# Designing a minibinder against PTS lactose/cellobiose transporter subunit IIA

The helical site on PTS lactose/cellobiose transporter subunit IIA mixes nonpolar leucines and valines with charged glutamates, lysines and arginines. A binder must negotiate both kinds of chemistry, since covering a nonpolar side chain is generally favorable while stripping water from a charge is costly.

Target sequence: MKKAQKDLKTDELNELSMNIILHAGNARKHVTDALTEVEKENFTEAENLLQLANQEIVTAHSMQTSTLQKEAEGEQIRYSTLFSHAQDTLMTTKSELLLTTHLVSILKKVLRKREDKE

Starting 92-residue minibinder: DEFEEFEKNYKNLPKKKAELLKMIKEASGDDNPEFKFFLKVIKTLLNLFYPDGEGGGDDEEEMEVFLEALKFMYKKLPDVPAFKKILKVMAQ

The two are predicted to dock like this:
């Protein structure tokens, strides 16, 4: 009884963690695709892809926040290696998105000057 | 500091593009996602600023922006030994 109840809570946390990883992975793919479009100087499409990445990050962040609010309300959340990995993956992907967004902004300015000189 | 050395020698970079792209292709088999992201950014910048491998690097304003982008990336990336190896080649 008690072991089965703990297994159900662990399964819920692991499923949530997998969903966070999935959305972070989708965001990472969009960021990578945006860099490919930057290489082609397709800055409008790159920016559209970064917006899609941001939507995935917002979704994953909402899932993480919901879990942390339950812990702050006194609910015991067991340590989970998968949830820790999901949090790390999400934070790393957010950093990559922010860096890439800034790089696109810089690169657009330089490459539009290149067109003006022609 | 590897980046300071790069700032001194970045004008040699057009001569090193083919070597760097080969290193990036060989390193892409690493499963570390943060390393893959760094490699993708470096490849993108090299192809944007040195599209044919013979031209590029002559516009001082473009090179200042290129250095700014690399410095920003260097500050935000984790300290990974493979990043240091690539930076050392870029600094030669």
């Amino acid at each position: 009884m008690k072991k089965a109840q703990k297994d159900l809570k662990t399964d819920e946390l692991n499923e949530l963690s997998m969903n966070i990883i999935l959305h972070a992975g989708n965001a990472r793919k969009h960021v990578t695709d945006a860099l490919t479009e930057v290489e082609k100087e397709n800055f409008t499409e790159a920016e559209n892809l970064l917006q899609l990445a941001n939507q995935e990050i917002v979704t994953a962040h909402s899932m993480q926040t919901s879990t942390l609010q339950k812990e702050a309300e006194g609910e015991q959340i067991r340590y989970s290696t998968l949830f820790s990995h999901a949090q790390d993956t999400l934070m790393t992907t957010k950093s990559e998105l922010l860096l890439t967004t800034h790089l696109v902004s810089i690169l657009k300015k330089v490459l539009r000057k290149r067109e003006d000189k022609e | 500091d590897e980046f300071e050395e790069f700032e001194k020698n970045y004008k040699n970079l057009p001569k090193k593009k083919a070597e760097l792209l080969k290193m990036i292709k060989e390193a892409s088999g690493d499963d570390n996602p943060e390393f893959k992201f760094f490699l993708k950014v470096i490849k993108t910048l090299l192809n944007l600023f040195y599209p044919d491998g013979e031209g590029g690097g002559d516009d001082e304003e473009e090179m200042e922006v290129f250095l700014e982008a690399l410095k920003f990336m260097y500050k935000k990336l984790p300290d990974v030994p493979a990043f240091k190896k690539i930076l050392k080649v870029m600094a030669q």

All structures and outcomes here are computed predictions, plausible but untested by experiment. Each mutant is made from the incumbent, the best design so far, and compared with it. Substitutions are always in the binder.

1. Thr44 to Ile and Leu48 to Tyr: the mutant ranks higher and becomes the incumbent. Both sit in binder helix 2. Ile44 keeps threonine's contacts with target Val38 and Glu39 and adds Leu35. Tyr48 still lies against target Leu107 and Leu111, but also reaches Phe43 and forms hydrogen bonds with the Val38 backbone and Arg114. Added nonpolar surface and polar anchoring may both help, though their shares cannot be separated.

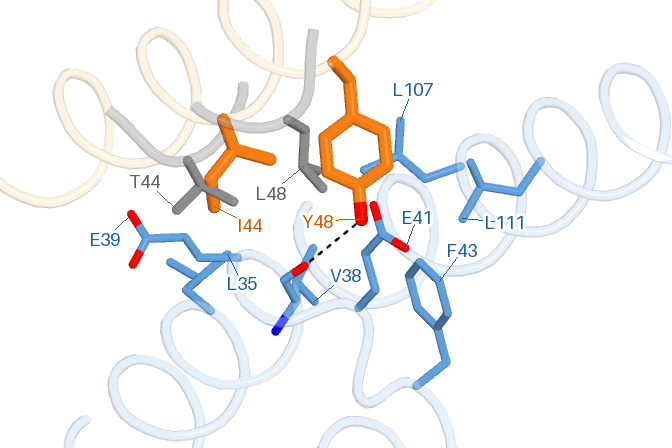
Thr44 to Ile and Leu48 to Tyr, with old side chains gray, new ones orange, and target residues including Leu35, Val38 and Phe43 blue. Throughout, dashed lines are the polar contacts of just the one model drawn; the text goes by what most predictions agree on, which may be fewer bonds.

2. With Phe37 to Tyr, Ile44 to Pro and Glu62 to Ser, predicted affinity is far lower. In the incumbent, Phe37 nestles among target Val31, Leu35, Glu96 and Leu99, and Glu62 pairs with target Arg114. The mutant cannot be placed reliably, so its contacts are unknown. Proline may disrupt helix 2, but its effect is not isolated.

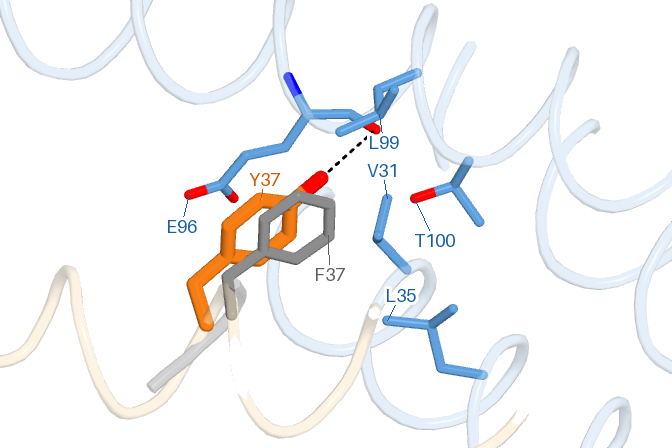
Phe37 to Tyr beside target Val31, Leu35, Glu96 and Leu99.

3. Phe37 to Lys, Lys43 to His and Phe72 to Asn together rank far lower. Both phenylalanines previously rested on target Leu99, while Lys43 only grazed target Glu39. Again no dependable arrangement emerges, plausibly because polar side chains replace two rings that covered nonpolar surface.

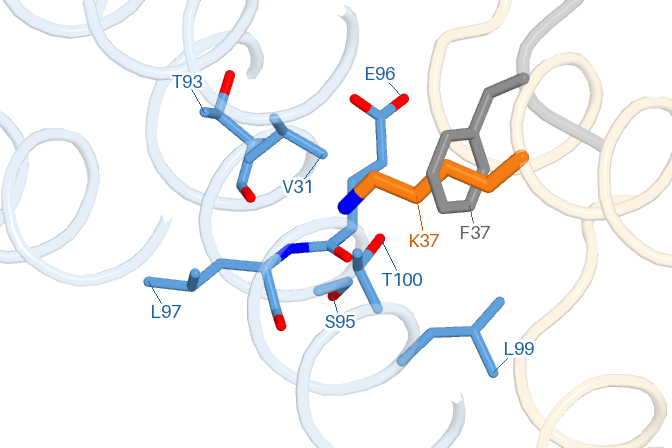
Phe37 to Lys, with the mutant laid onto the earlier design's pose, near target Val31, Glu96 and Leu99.

4. Pro51 to Asp makes the modelled interaction much weaker. Neither residue at this loop position holds a lasting target contact, yet binder Lys40 loses its hydrogen bond to target Thr36, and some packing on target Leu35 and Val110 disappears. Proline's rigidity may help position the neighboring helices.

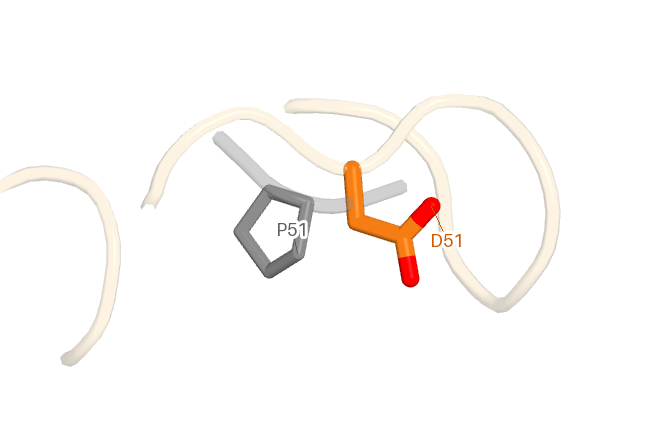
Pro51 to Asp, with no target residue close enough to draw.

5. Glu62 to Ser, now alone, ranks lower. In helix 3, glutamate lies against target Val110 and forms a salt bridge with Arg114. Serine keeps neither contact, presumably because it is short and uncharged.

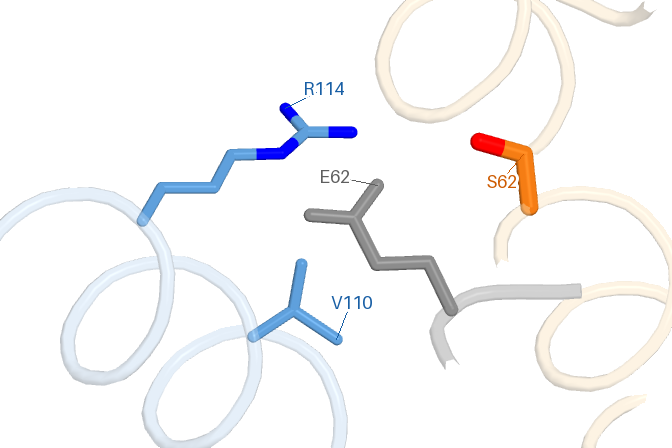
Glu62 to Ser near target Val110 and Arg114.

6. After Met23 to Leu, Glu34 to Asp and Phe49 to Leu, the modelled interface improves, and all three are kept. Position 34 trades packing on target Thr92 for a salt bridge with Arg28, despite sitting near the like charge of Glu96. Leu49 gives up phenylalanine's contacts with target Leu107 and Val110, and position 23, in helix 1, has no stable contact either way. Binder Asp59 also pairs with target Lys109. The new charge pairs may outweigh the lost packing, but no single substitution can take credit.

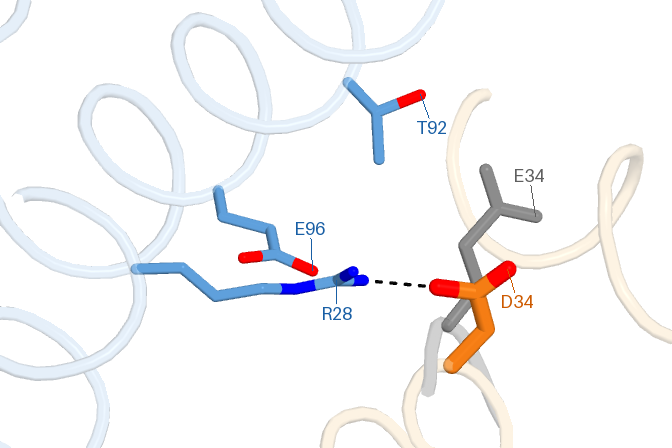
Glu34 to Asp among target Arg28, Thr92 and Glu96.

7. Leu49 to Phe, Val65 to Thr and Ala69 to Val lower the predicted affinity. Phe49 regains target Val110, Thr65 loses valine's contact with target His102, and position 69 moves from target Leu99 to Ile106. The binder shifts, breaking the bridge from its Asp59 to target Lys109. That rearrangement may cost more than the recovered packing returns.

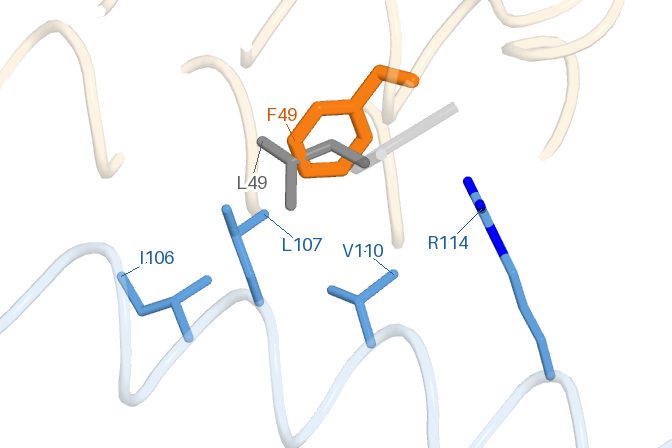
Leu49 to Phe near target Ile106, Leu107, Val110 and Arg114.

8. With Lys40 to Tyr and Glu62 to Asp, the modelled interface deteriorates. Asp62 preserves glutamate's current contacts with target His102, Ser105, Ile106 and Lys109. Tyr40 still covers target Leu35, but loses the hydrogen bond to Thr36 and replaces the Glu39 salt bridge with a hydrogen bond. Losing the positive charge seems the likelier cause, though it is not tested alone.

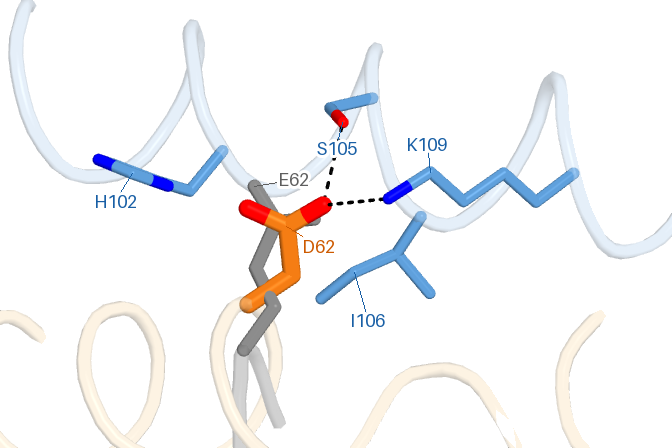
Glu62 to Asp beside target His102, Ser105, Ile106 and Lys109.

9. Leu67 to Met ranks higher and is carried forward. Neither side chain at this helix 3 position steadily engages the target. Elsewhere, binder Tyr48 recovers its hold on target Val38 and Phe43, while some contacts with Leu99, His102 and Lys109 lapse. Flexible methionine may adjust the binder's internal packing, but the contacts do not establish a cause.

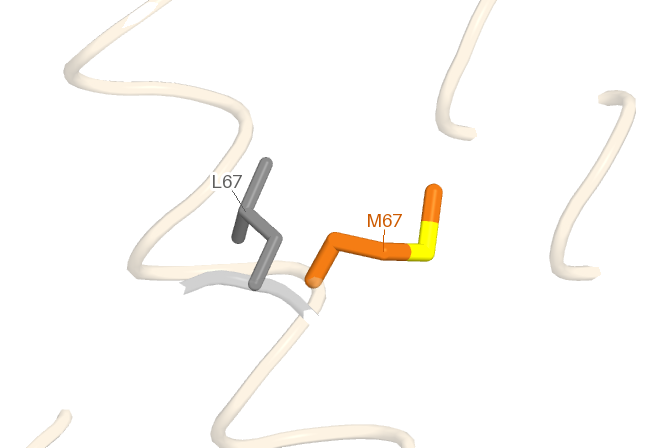
Leu67 to Met, with no target residue within drawing range.

10. Tyr48 to Asn with Glu61 to Asn makes the modelled interaction weaker. Tyr48 had spanned target Val38, Glu41, Phe43, Leu107 and Leu111, and Glu61 had paired with target Lys109. The binder now docks differently, with Asn48 hydrogen-bonding to target Arg28, His85 and Thr89. Removing both ring and charge probably leaves too little to secure the earlier arrangement.

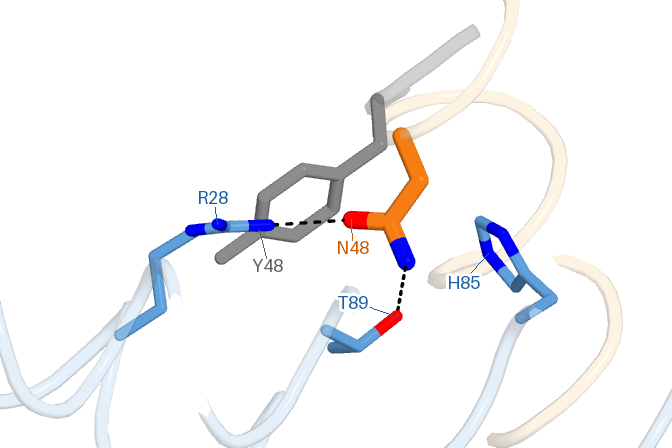
Tyr48 to Asn, with the old binder laid onto the new pose, near target Arg28, His85 and Thr89.

11. For Asp34 to Asn and Leu45 to Ile, predicted affinity is lower. Neutral Asn34 offers target Arg28 a hydrogen bond in place of a salt bridge, and Ile45 only brushes target Leu103, where leucine sat snugly. Either the missing charge or the altered branching could be responsible.

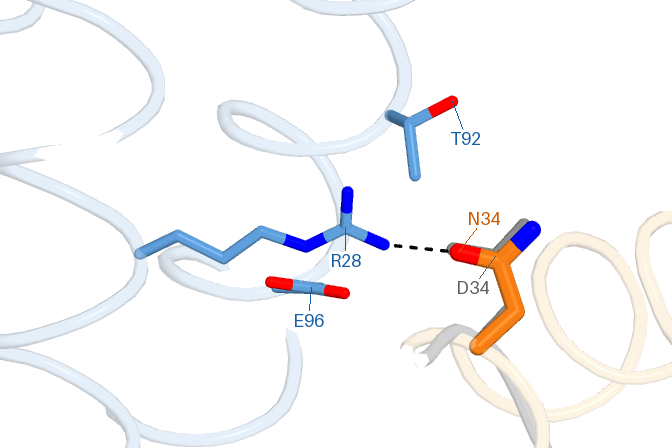
Asp34 to Asn among target Arg28, Thr92 and Glu96.

12. The mutant combining Tyr48 to Trp, Glu62 to Tyr and Glu68 to Tyr ranks lower. Trp48 loses the hydrogen bond to the target's Val38 backbone and the contact with Leu111. Tyr62 settles against target Ile106 and Val110, while Tyr68 gains target Leu98 but drops the hydrogen bond to His102. Extra aromatic bulk apparently fails to repay these specific losses.

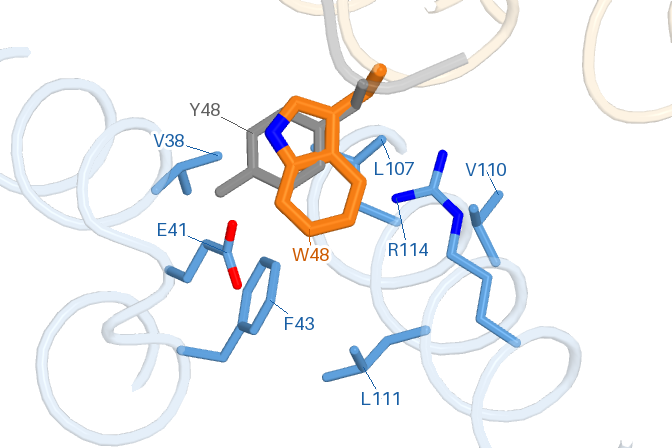
Tyr48 to Trp near target Val38, Glu41, Phe43, Leu107 and Leu111.

13. Pro33 to Glu leaves the ranking essentially unchanged, and the incumbent stays. Both residues merely skim target Arg28. Placing an acid near an arginine does not guarantee a salt bridge.

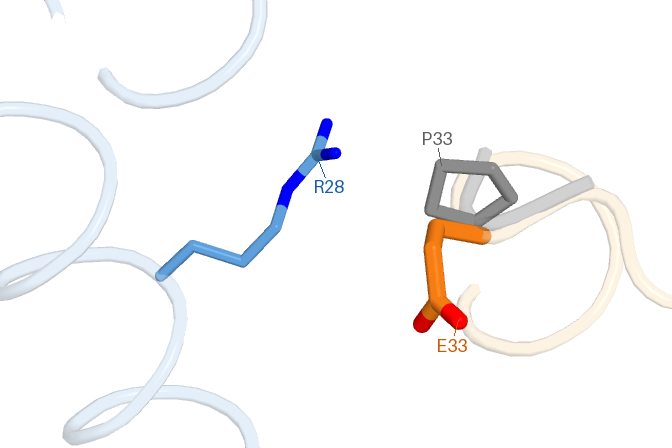
Pro33 to Glu beside target Arg28.

14. With Leu49 to Ile, predicted affinity is about the same, so leucine remains. Leu49 now rests on target Val110 and hydrogen-bonds through its backbone to target Arg114. Isoleucine loosens the first contact and loses the second, while binder Glu62 picks up Val110, perhaps compensating.

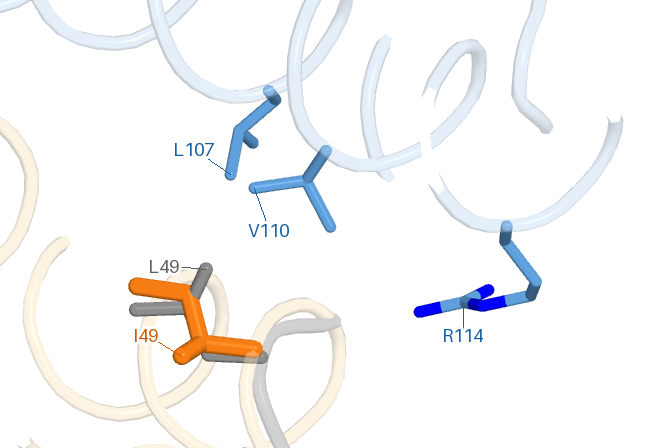
Leu49 to Ile near target Leu107, Val110 and Arg114.

15. Met90 to Phe causes the modelled interface to deteriorate sharply. This helix 4 position has no persistent target contact with either residue, yet binder Ile44 loses target Leu103, and Leu49 loses target Val110 and Arg114. A rigid ring might disturb the binder's fold, but these contacts alone do not explain so large a drop.

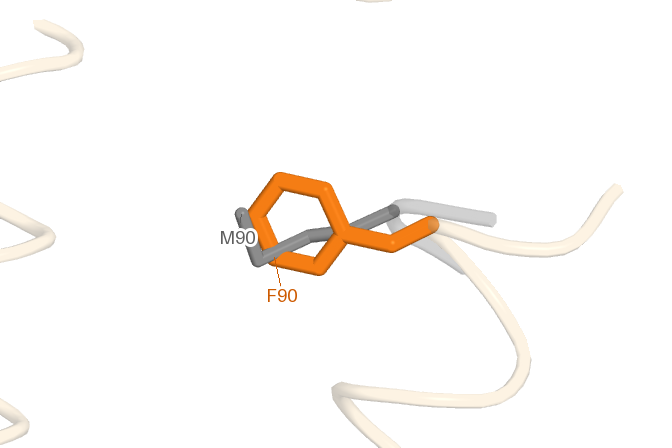
Met90 to Phe, with no target residue near enough to show.

16. Phe37 to Gln ranks far lower. Glutamine makes only glancing contact with target Val31, Thr32, Leu35 and Glu96, and no longer reaches Leu99. A polar amide seems a poor replacement for a ring on this largely nonpolar patch. The tyrosine and lysine mutants fit that reading, although both carry other substitutions.

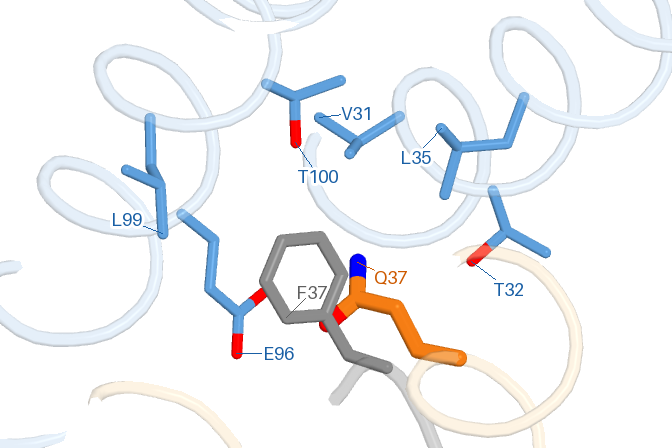
Phe37 to Gln among target Val31, Thr32, Leu35, Glu96 and Leu99.

The best design overall is mutant 9, which ranks far higher than the start and has a confidently predicted interface. It carries Met23 to Leu, Glu34 to Asp, Thr44 to Ile, Leu48 to Tyr, Phe49 to Leu and Leu67 to Met.

Final sequence: DEFEEFEKNYKNLPKKKAELLKLIKEASGDDNPDFKFFLKVIKILLNYLYPDGEGGGDDEEEMEVFMEALKFMYKKLPDVPAFKKILKVMAQ

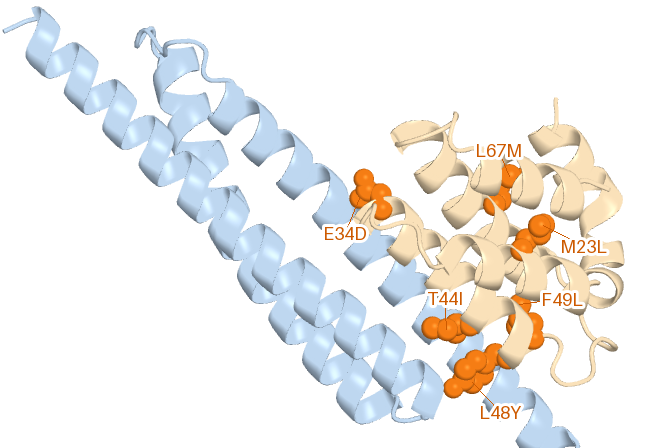
The final complex, with the target pale blue, the binder pale orange and side chains that differ from the start as orange spheres.

The predictions favor a nonpolar face on binder helix 2 with a ring near each end. Phe37 covers target Val31, Leu35 and Leu99, while Tyr48 combines packing on target Phe43, Leu107 and Leu111 with a hydrogen bond to the Val38 backbone. Between them, aliphatic Val41, Ile44 and Leu45 together cover target Leu35 and Leu103. Helix 3 adds Val65 against target Leu103 and Ile106, and Phe72 against target Thr92, Ser95 and Glu96.

Around this face, the models favor complementary polar partners: binder Asp34, Lys40, Glu61, Glu68 and Lys76 meet target Arg28, Glu39, Lys109, His102 and Asp88, respectively, though none is tested alone. Positions 33 and 49 tolerate the single substitutions tried, and Met67 is preferred to leucine despite lacking a target contact. The predictions argue against polar residues at 37, serine at 62 and, less directly, replacing Tyr48 or neutralizing paired charges. They also disfavor aspartate at 51 and phenylalanine at 90, where substitutions appear to weaken the modelled interface from a distance.